Q: The target is a DUF3060 domain-containing protein from Mycobacteriaceae: MNWTTVAGALATCVVTIAVTPAAPPPAAHAKNGDTHVTGQGLEQTLDCNESTLIVNGTSNIVTAKGTCWAVTVMGSSNTVVADTVVNDITVYGWDATVFYKNGDPFIWDRGRELGMVNRIQRVGP

The starting binder is a nanobody, numbered sequentially along its chain: QVQLQESGGGLVQAGGSLRLSCAASGTISGNDIMGWYRQAPGKERELVAGISSDGKTTYADSVKGRFTISRDNAKNTVYLQMNSLKPEDTAVYYCAVFNFGFGPGPGLLAYWGQGTQVTVSS

The two are predicted to dock like this:
Amino acid sequence: MNWTTVAGALATCVVTIAVTPAAPPPAAHAKNGDTHVTGQGLEQTLDCNESTLIVNGTSNIVTAKGTCWAVTVMGSSNTVVADTVVNDITVYGWDATVFYKNGDPFIWDRGRELGMVNRIQRVGP
Amino acid sequence: QVQLQESGGGLVQAGGSLRLSCAASGTISGNDIMGWYRQAPGKERELVAGISSDGKTTYADSVKGRFTISRDNAKNTVYLQMNSLKPEDTAVYYCAVFNFGFGPGPGLLAYWGQGTQVTVSS
């Protein structure tokens, strides 16, 4: 069983998919690729510029201006406040908070079947 | 590849205490979560407690105030101190490690131990 490939994560995801009413829509790729924030205790404000925002690490706070194609949060205790999210918000992590003001993204809390608690919520502009 | 070995389970009377340990060998990222799950006969596996690499913790409501999770990052070892044990805590306890962001994209890899039995008699 190789390192990161998957067996545990895929097995975990497969179990949750059997309970989840829908998978995300077929992926269209973000227009401008990925924007990565990875660290511990970082506080950043950035323009998503139609990319997929990917946050990993611990206790980071990211304010994402403009339009994010998607937001993906891993790790623990990360907070994202986004203006607009188009395609999806996917959380693998734990104790994550994702607030978004606009958009109608598909919400996929993939840690929920593992008892991981996250808060993903539309908030006012 | 990560391998996990639990120890510290056993039989204990209600009100007693046990301390579980789980040593991880292999590659662990600095961005992992370690945790304890349990499964009683005929029930689904449930999260008991988890701890992030920077020490933040979470607990199932049923164990808050009685169980304490901790980790020693230098030894890649997670511990569960279980106090004030109740018969309903009887289960097989599994150590778990979750790694994030390995490979070409976002994701989660989960590794599980073989489990250790905890039996709490009244």

A: All structures and binding effects here are predictions, not measurements, and may be mistaken.

Q: What does T58→I + Y111→F do to the binder?

A: Predicted affinity holds steady, so the parent sequence stays. In CDR2, isoleucine rests against target W94 as threonine does, suggesting the hydroxyl is dispensable. Neither aromatic residue at 111, in CDR3, keeps contact with the target.

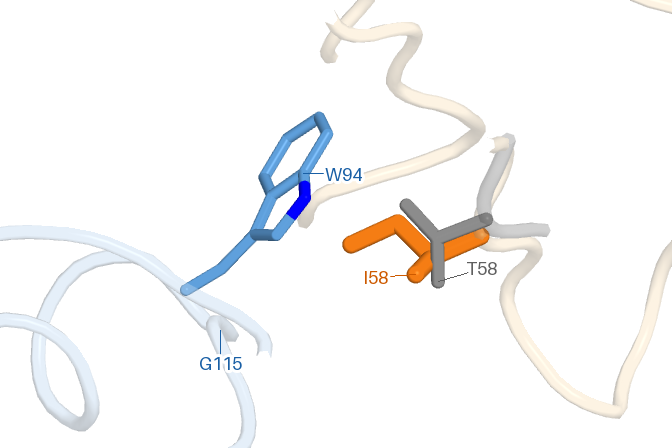
T58→I near target W94 and G115, with the old side chain gray, the new one orange and target residues blue. In every panel, a dashed line is a polar contact in that particular model; a bond that most other predictions lack is treated as absent in the text.

Q: And I51→V + F100→M?

A: Predicted affinity falls sharply. In CDR3, F100 lies across target M74, G75, Y92 and G93, whereas methionine keeps only Y92. The pose moves, and binder P106 loses target T72 and M74. Position 51 only grazes target W94 either way, so the likelier cause is replacing a flat ring with a flexible chain.

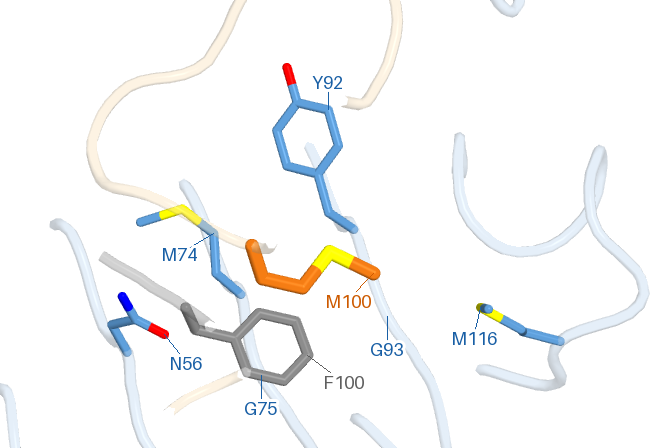
F100→M beside target M74, G75, Y92 and G93.

Q: How does D54→L + G103→L fare?

A: There is little change in predicted affinity, and the parent sequence stands. In CDR2, D54 touches target T58 and hydrogen-bonds to S59. Leucine gives up that bond but packs against target Q40 and T58, which may compensate. Position 103 in CDR3 has no lasting contact before or after.

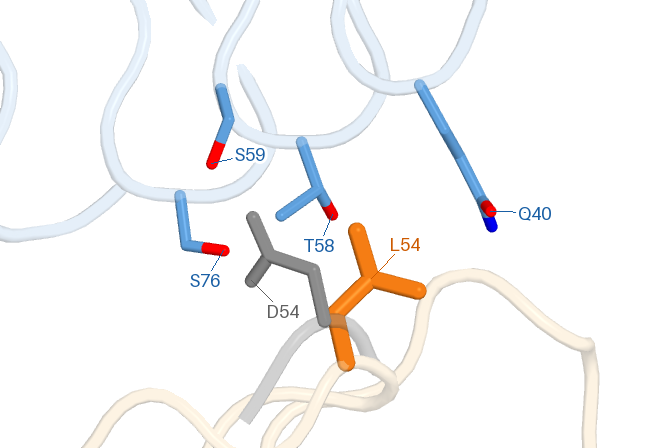
D54→L near target Q40, T58 and S59.

Q: What about D54→M + F98→I?

A: Predicted affinity falls. M54 trades target T58 and S59 for Q40 and G57. In CDR3, F98 spans the hydrophobic target residues L114 and M116, but isoleucine reaches only L114. Since the previous candidate tolerates losing the S59 bond, the smaller side chain at 98 is the stronger suspect.

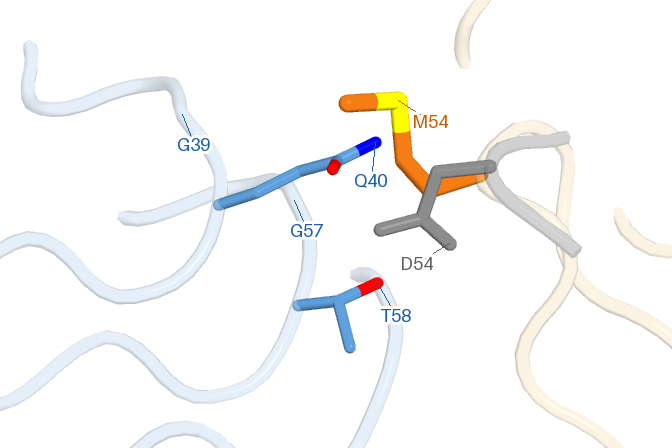
D54→M near target Q40, G57 and T58, with the old binder overlaid on the new pose.

Q: Suppose the pair is F98→I + F102→R?

A: The result is a steep fall in predicted affinity. I98 again misses target M116. R102 forms a salt bridge with target D34, where phenylalanine has no stable contact, but the binder shifts and its F100 leaves target M74 and G75. The charge pair apparently cannot repay the lost packing.

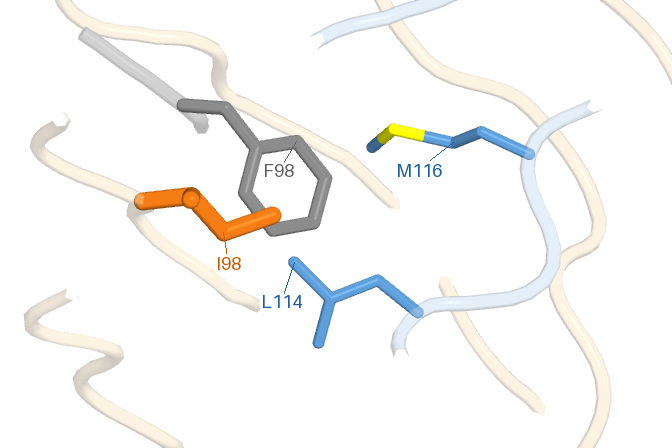
F98→I beside target L114 and M116.

Q: What happens with S52→Y + F100→R?

A: Predicted affinity falls heavily, and no reliable binding arrangement emerges, so the new contacts are unknown. Arginine would bring a charge to the largely nonpolar patch under F100. Tyrosine might also crowd CDR2, where the small S52 just brushes target S76.

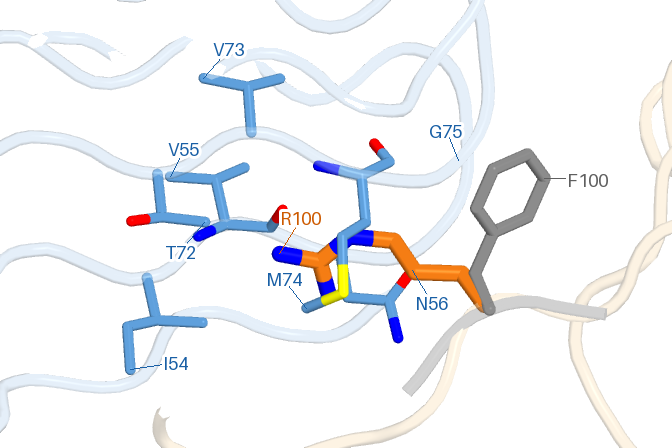
F100→R near target N56, M74 and G75, with the variant placed on the parent's pose.

Q: And F100→I + L108→F?

A: Again predicted affinity falls a long way. I100 retains target M74 and Y92 but not G75 and G93, and binder P106 loses target M74. F108, in CDR3, keeps leucine's partners, target Y92 and L114. Glycines leave backbone exposed, and a ring at 100 probably covers it better than a branched chain does.

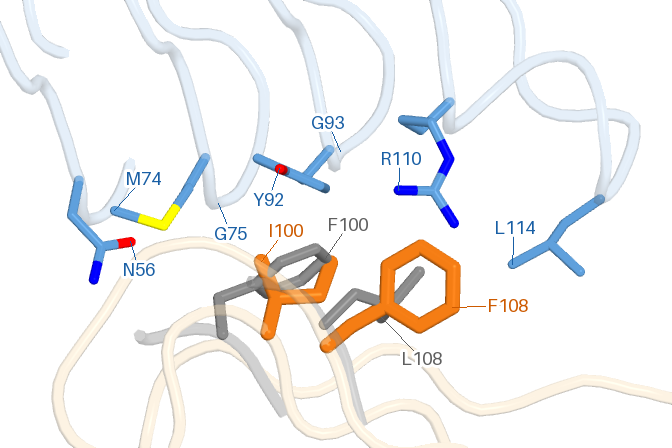
F100→I + L108→F among target M74, G75, Y92, G93 and L114.

Q: What comes of L108→P + L109→F?

A: This candidate's predicted affinity falls. Proline keeps target Y92 but loses L114, while F109 drops leucine's contact with target T5. Binder P106 also separates from target T72 and M74. Proline is short and restricts the backbone, so it may reshape CDR3.

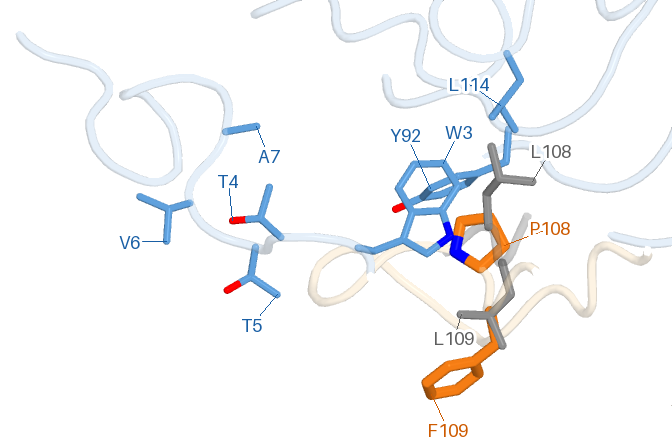
L108→P + L109→F near target T5, Y92 and L114.

Q: How about S53→G + G107→N?

A: Predicted affinity falls steeply. In CDR2, position 53 loses a faint contact with target T58. In CDR3, G107 skims target M74 and Y92, and asparagine skims only M74. The pose shifts, but these small contact changes do not explain so large a loss.

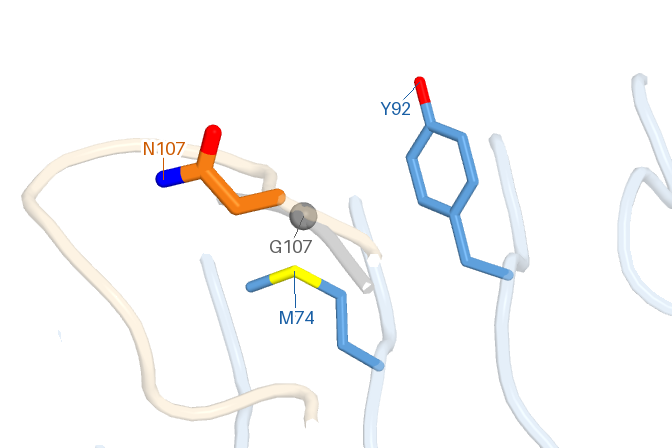
G107→N beside target M74 and Y92.

Q: What is the effect of K56→I + F98→V?

A: A large fall in predicted affinity. In CDR2, K56 packs against target S77, while isoleucine makes only glancing contacts with target T58, S59, S77 and W94. V98 holds target L114 but not M116. Both side chains are shorter, and either could be responsible.

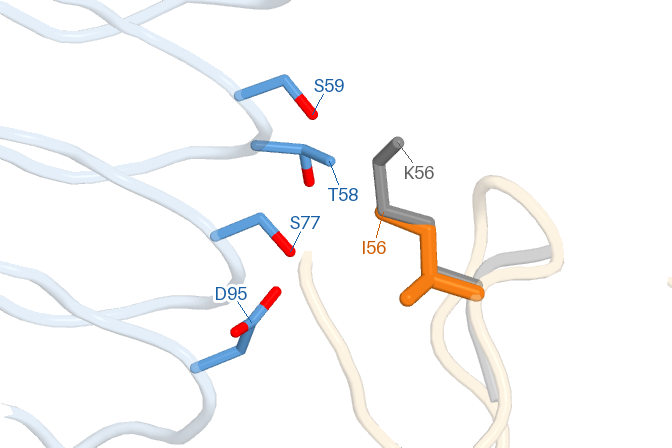
K56→I near target T58, S59, S77 and D95.

Q: And F98→H + G107→R?

A: Predicted affinity falls far below that of the parent sequence. Histidine keeps target M116 but loses L114, suggesting that a smaller, polar ring is a poor substitute for F98. R107 only brushes target M74, and removing glycine may also limit the loop's shape.

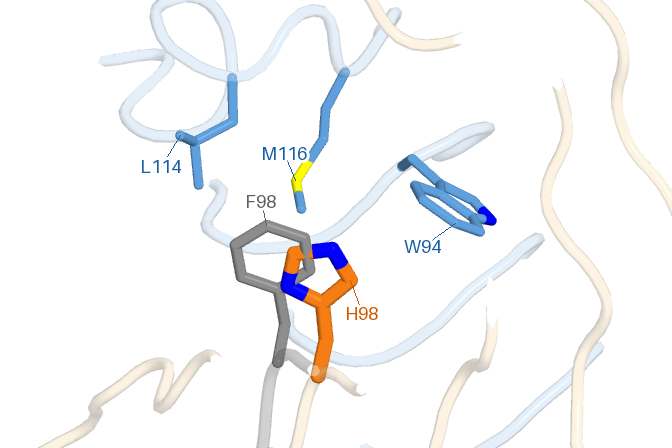
F98→H beside target W94, L114 and M116.

Q: What does F98→L + F100→G give?

A: Predicted affinity falls drastically, with no dependable model of the complex. Both rings are gone, one from target L114 and M116, the other from the patch around target M74 and Y92. Glycine offers no side chain in return, so lost hydrophobic packing is a plausible cause.

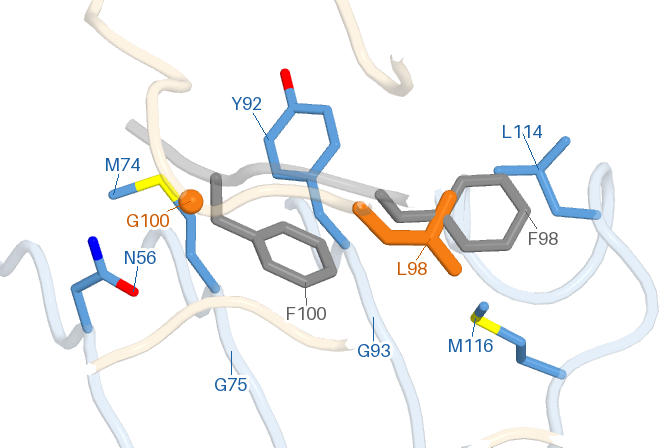
F100→G + F98→L near target M74, Y92, L114 and M116.

Q: How does L108→M + L109→T do?

A: Predicted affinity rises, and this candidate becomes the parent sequence. M108 keeps leucine's contacts with target Y92 and L114, T109 lets go of target T5, and the pose adjusts. No new contact explains the gain. Flexible methionine may fit better, or polar threonine may suit a position facing solvent.

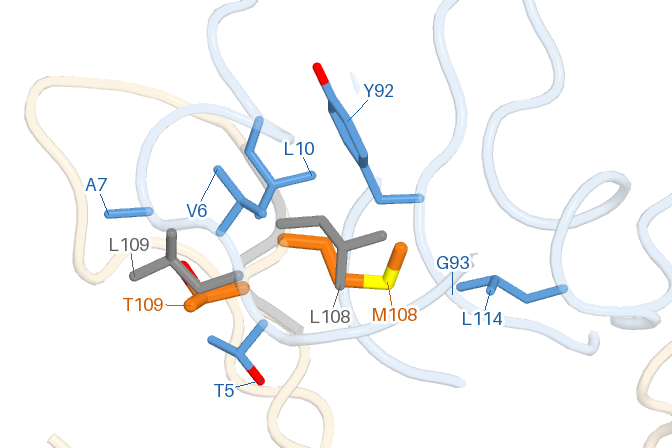
L108→M + L109→T near target T5, Y92 and L114.

Q: What about G50→L + A110→T on that parent?

A: Predicted affinity rises again, and both replacements join the parent sequence. In CDR2, G50 hardly reaches target W94, while leucine packs against W94 and M116, apparently filling a hydrophobic gap. Binder S52 and K56 also settle against W94, and K56 exchanges a hydrogen bond with target S59 for contact with D95. T110, in CDR3, only grazes target L114, which alanine does not reach. Leucine looks like the main contributor, though it is not tested alone.

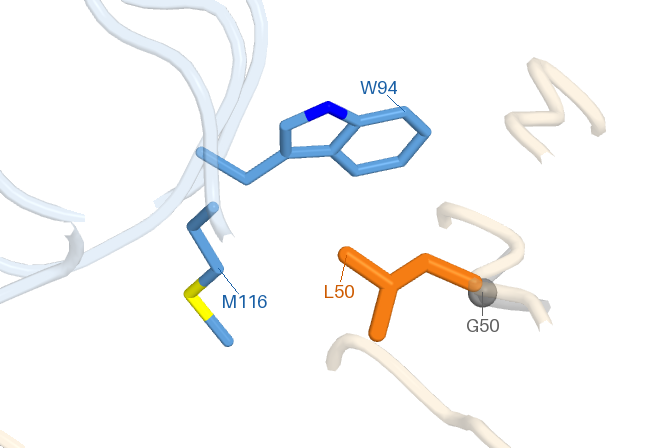
G50→L beside target W94 and M116.

Q: And L50→G + S52→T?

A: Predicted affinity falls. Glycine gives up leucine's packing on target W94 and M116, and T52 sits against target S76 instead of W94. Binder K56 loses W94 too. Framework residues L47 and W112 pick up target W94 and L114 respectively, but seemingly cannot make up the difference.

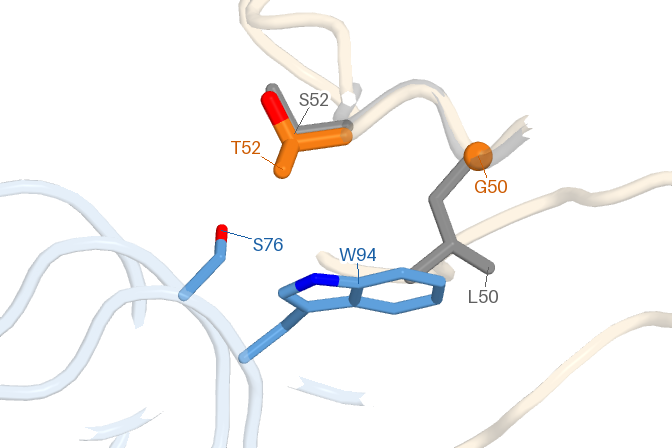
S52→T + L50→G near target S76 and W94, with the old binder overlaid on the new pose.

Q: What follows from F98→L + F100→W?

A: Predicted affinity falls sharply. Tryptophan covers the same patch as F100 and adds a hydrogen bond to the backbone of target Y92, but L98 loses target L114, keeping only M116. As the pose moves, binder D54 loses its bond to target S59, and P106 leaves target I54. Either the loss at 98 or the bulkier ring at 100 could be the cause.

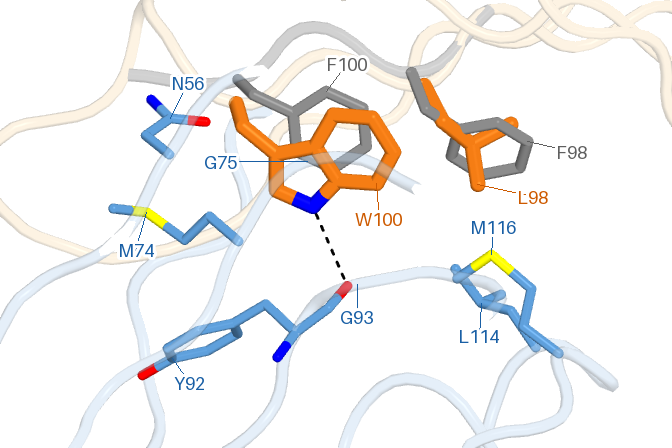
F100→W + F98→L near target M74, Y92, L114 and M116, with the old binder overlaid on the new pose.

Q: How does S52→D + G107→N compare?

A: Predicted affinity stays about level, so neither replacement is kept. D52 retains target W94 and adds a hydrogen bond to S76, while binder D54 switches its hydrogen bonding from target S59 to Q40 and T58. N107 skims target M74 and Y92 as glycine does. The earlier fall with G107→N may therefore reflect S53→G or the different parent.

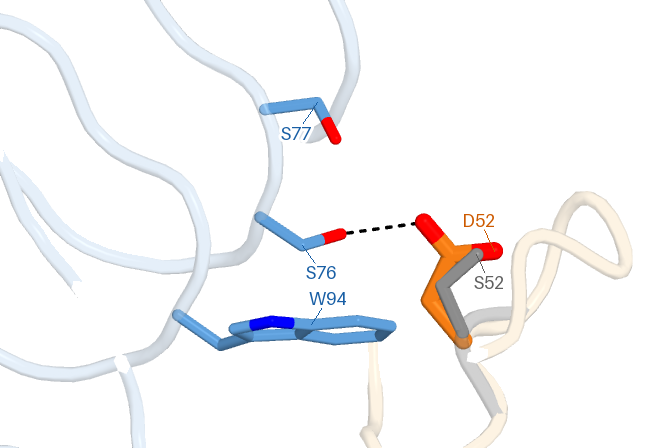
S52→D near target S76, S77 and W94, with the old binder overlaid on the new pose.

Q: And L50→G + K56→R?

A: Predicted affinity falls. Leucine's packing on target W94 and M116 disappears again. K56 lies against target W94 and forms a salt bridge with D95, whereas arginine, despite the same charge, hydrogen-bonds to target S59 instead. Both candidates that restore G50 do worse, which supports a role for leucine, although each carries another replacement.

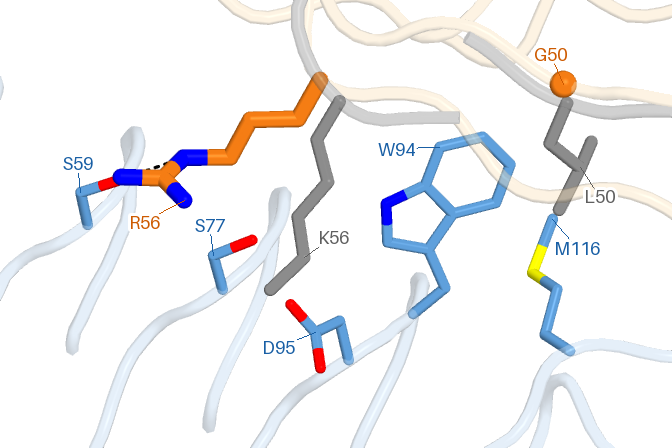
K56→R + L50→G near target S59, W94, D95 and M116.

Q: Which design is best overall?

A: The one carrying G50→L + L108→M + L109→T + A110→T. Its predicted affinity is far above the starting design's, and its interface is modelled with confidence.

Its sequence is: QVQLQESGGGLVQAGGSLRLSCAASGTISGNDIMGWYRQAPGKERELVALISSDGKTTYADSVKGRFTISRDNAKNTVYLQMNSLKPEDTAVYYCAVFNFGFGPGPGMTTYWGQGTQVTVSS

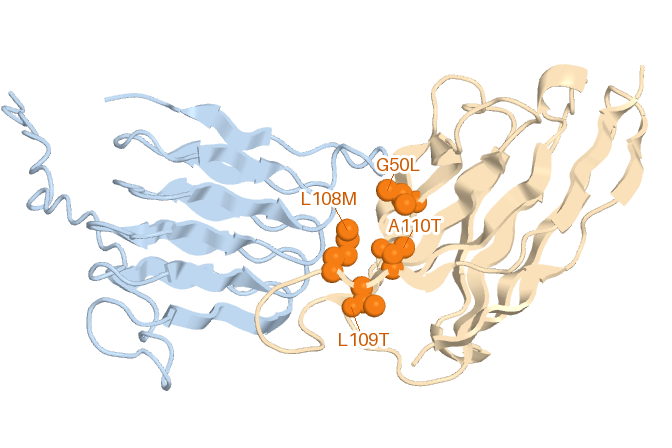
The final complex, with the target pale blue, the binder pale orange and side chains that differ from the start as orange spheres.

Q: What does this target want from a binder?

A: The predictions favor broad hydrophobic packing. In CDR3, that means phenylalanine at 100 over target M74, G75, Y92 and G93, and phenylalanine at 98 across target L114 and M116. Binder P106 rests on target I54, T72 and M74, and position 108 needs a nonpolar chain, such as methionine, that reaches target Y92 and L114.

In CDR2, they favor leucine at 50 against target W94 and M116, and lysine at 56 pairing with target D95. Binder I33, S52 and T58 also surround W94. Binder N31 hydrogen-bonds to target N56, and framework Y37 to the backbone of target L114, though neither is varied. Binder positions 54, 58, 103 and 111 tolerate some change.

They disfavor replacing F98 or F100, returning to glycine at 50, and putting proline at 108, with the caution that every replacement is judged as part of a pair. An added hydrogen bond or salt bridge is not expected to help when it comes at the cost of that packing.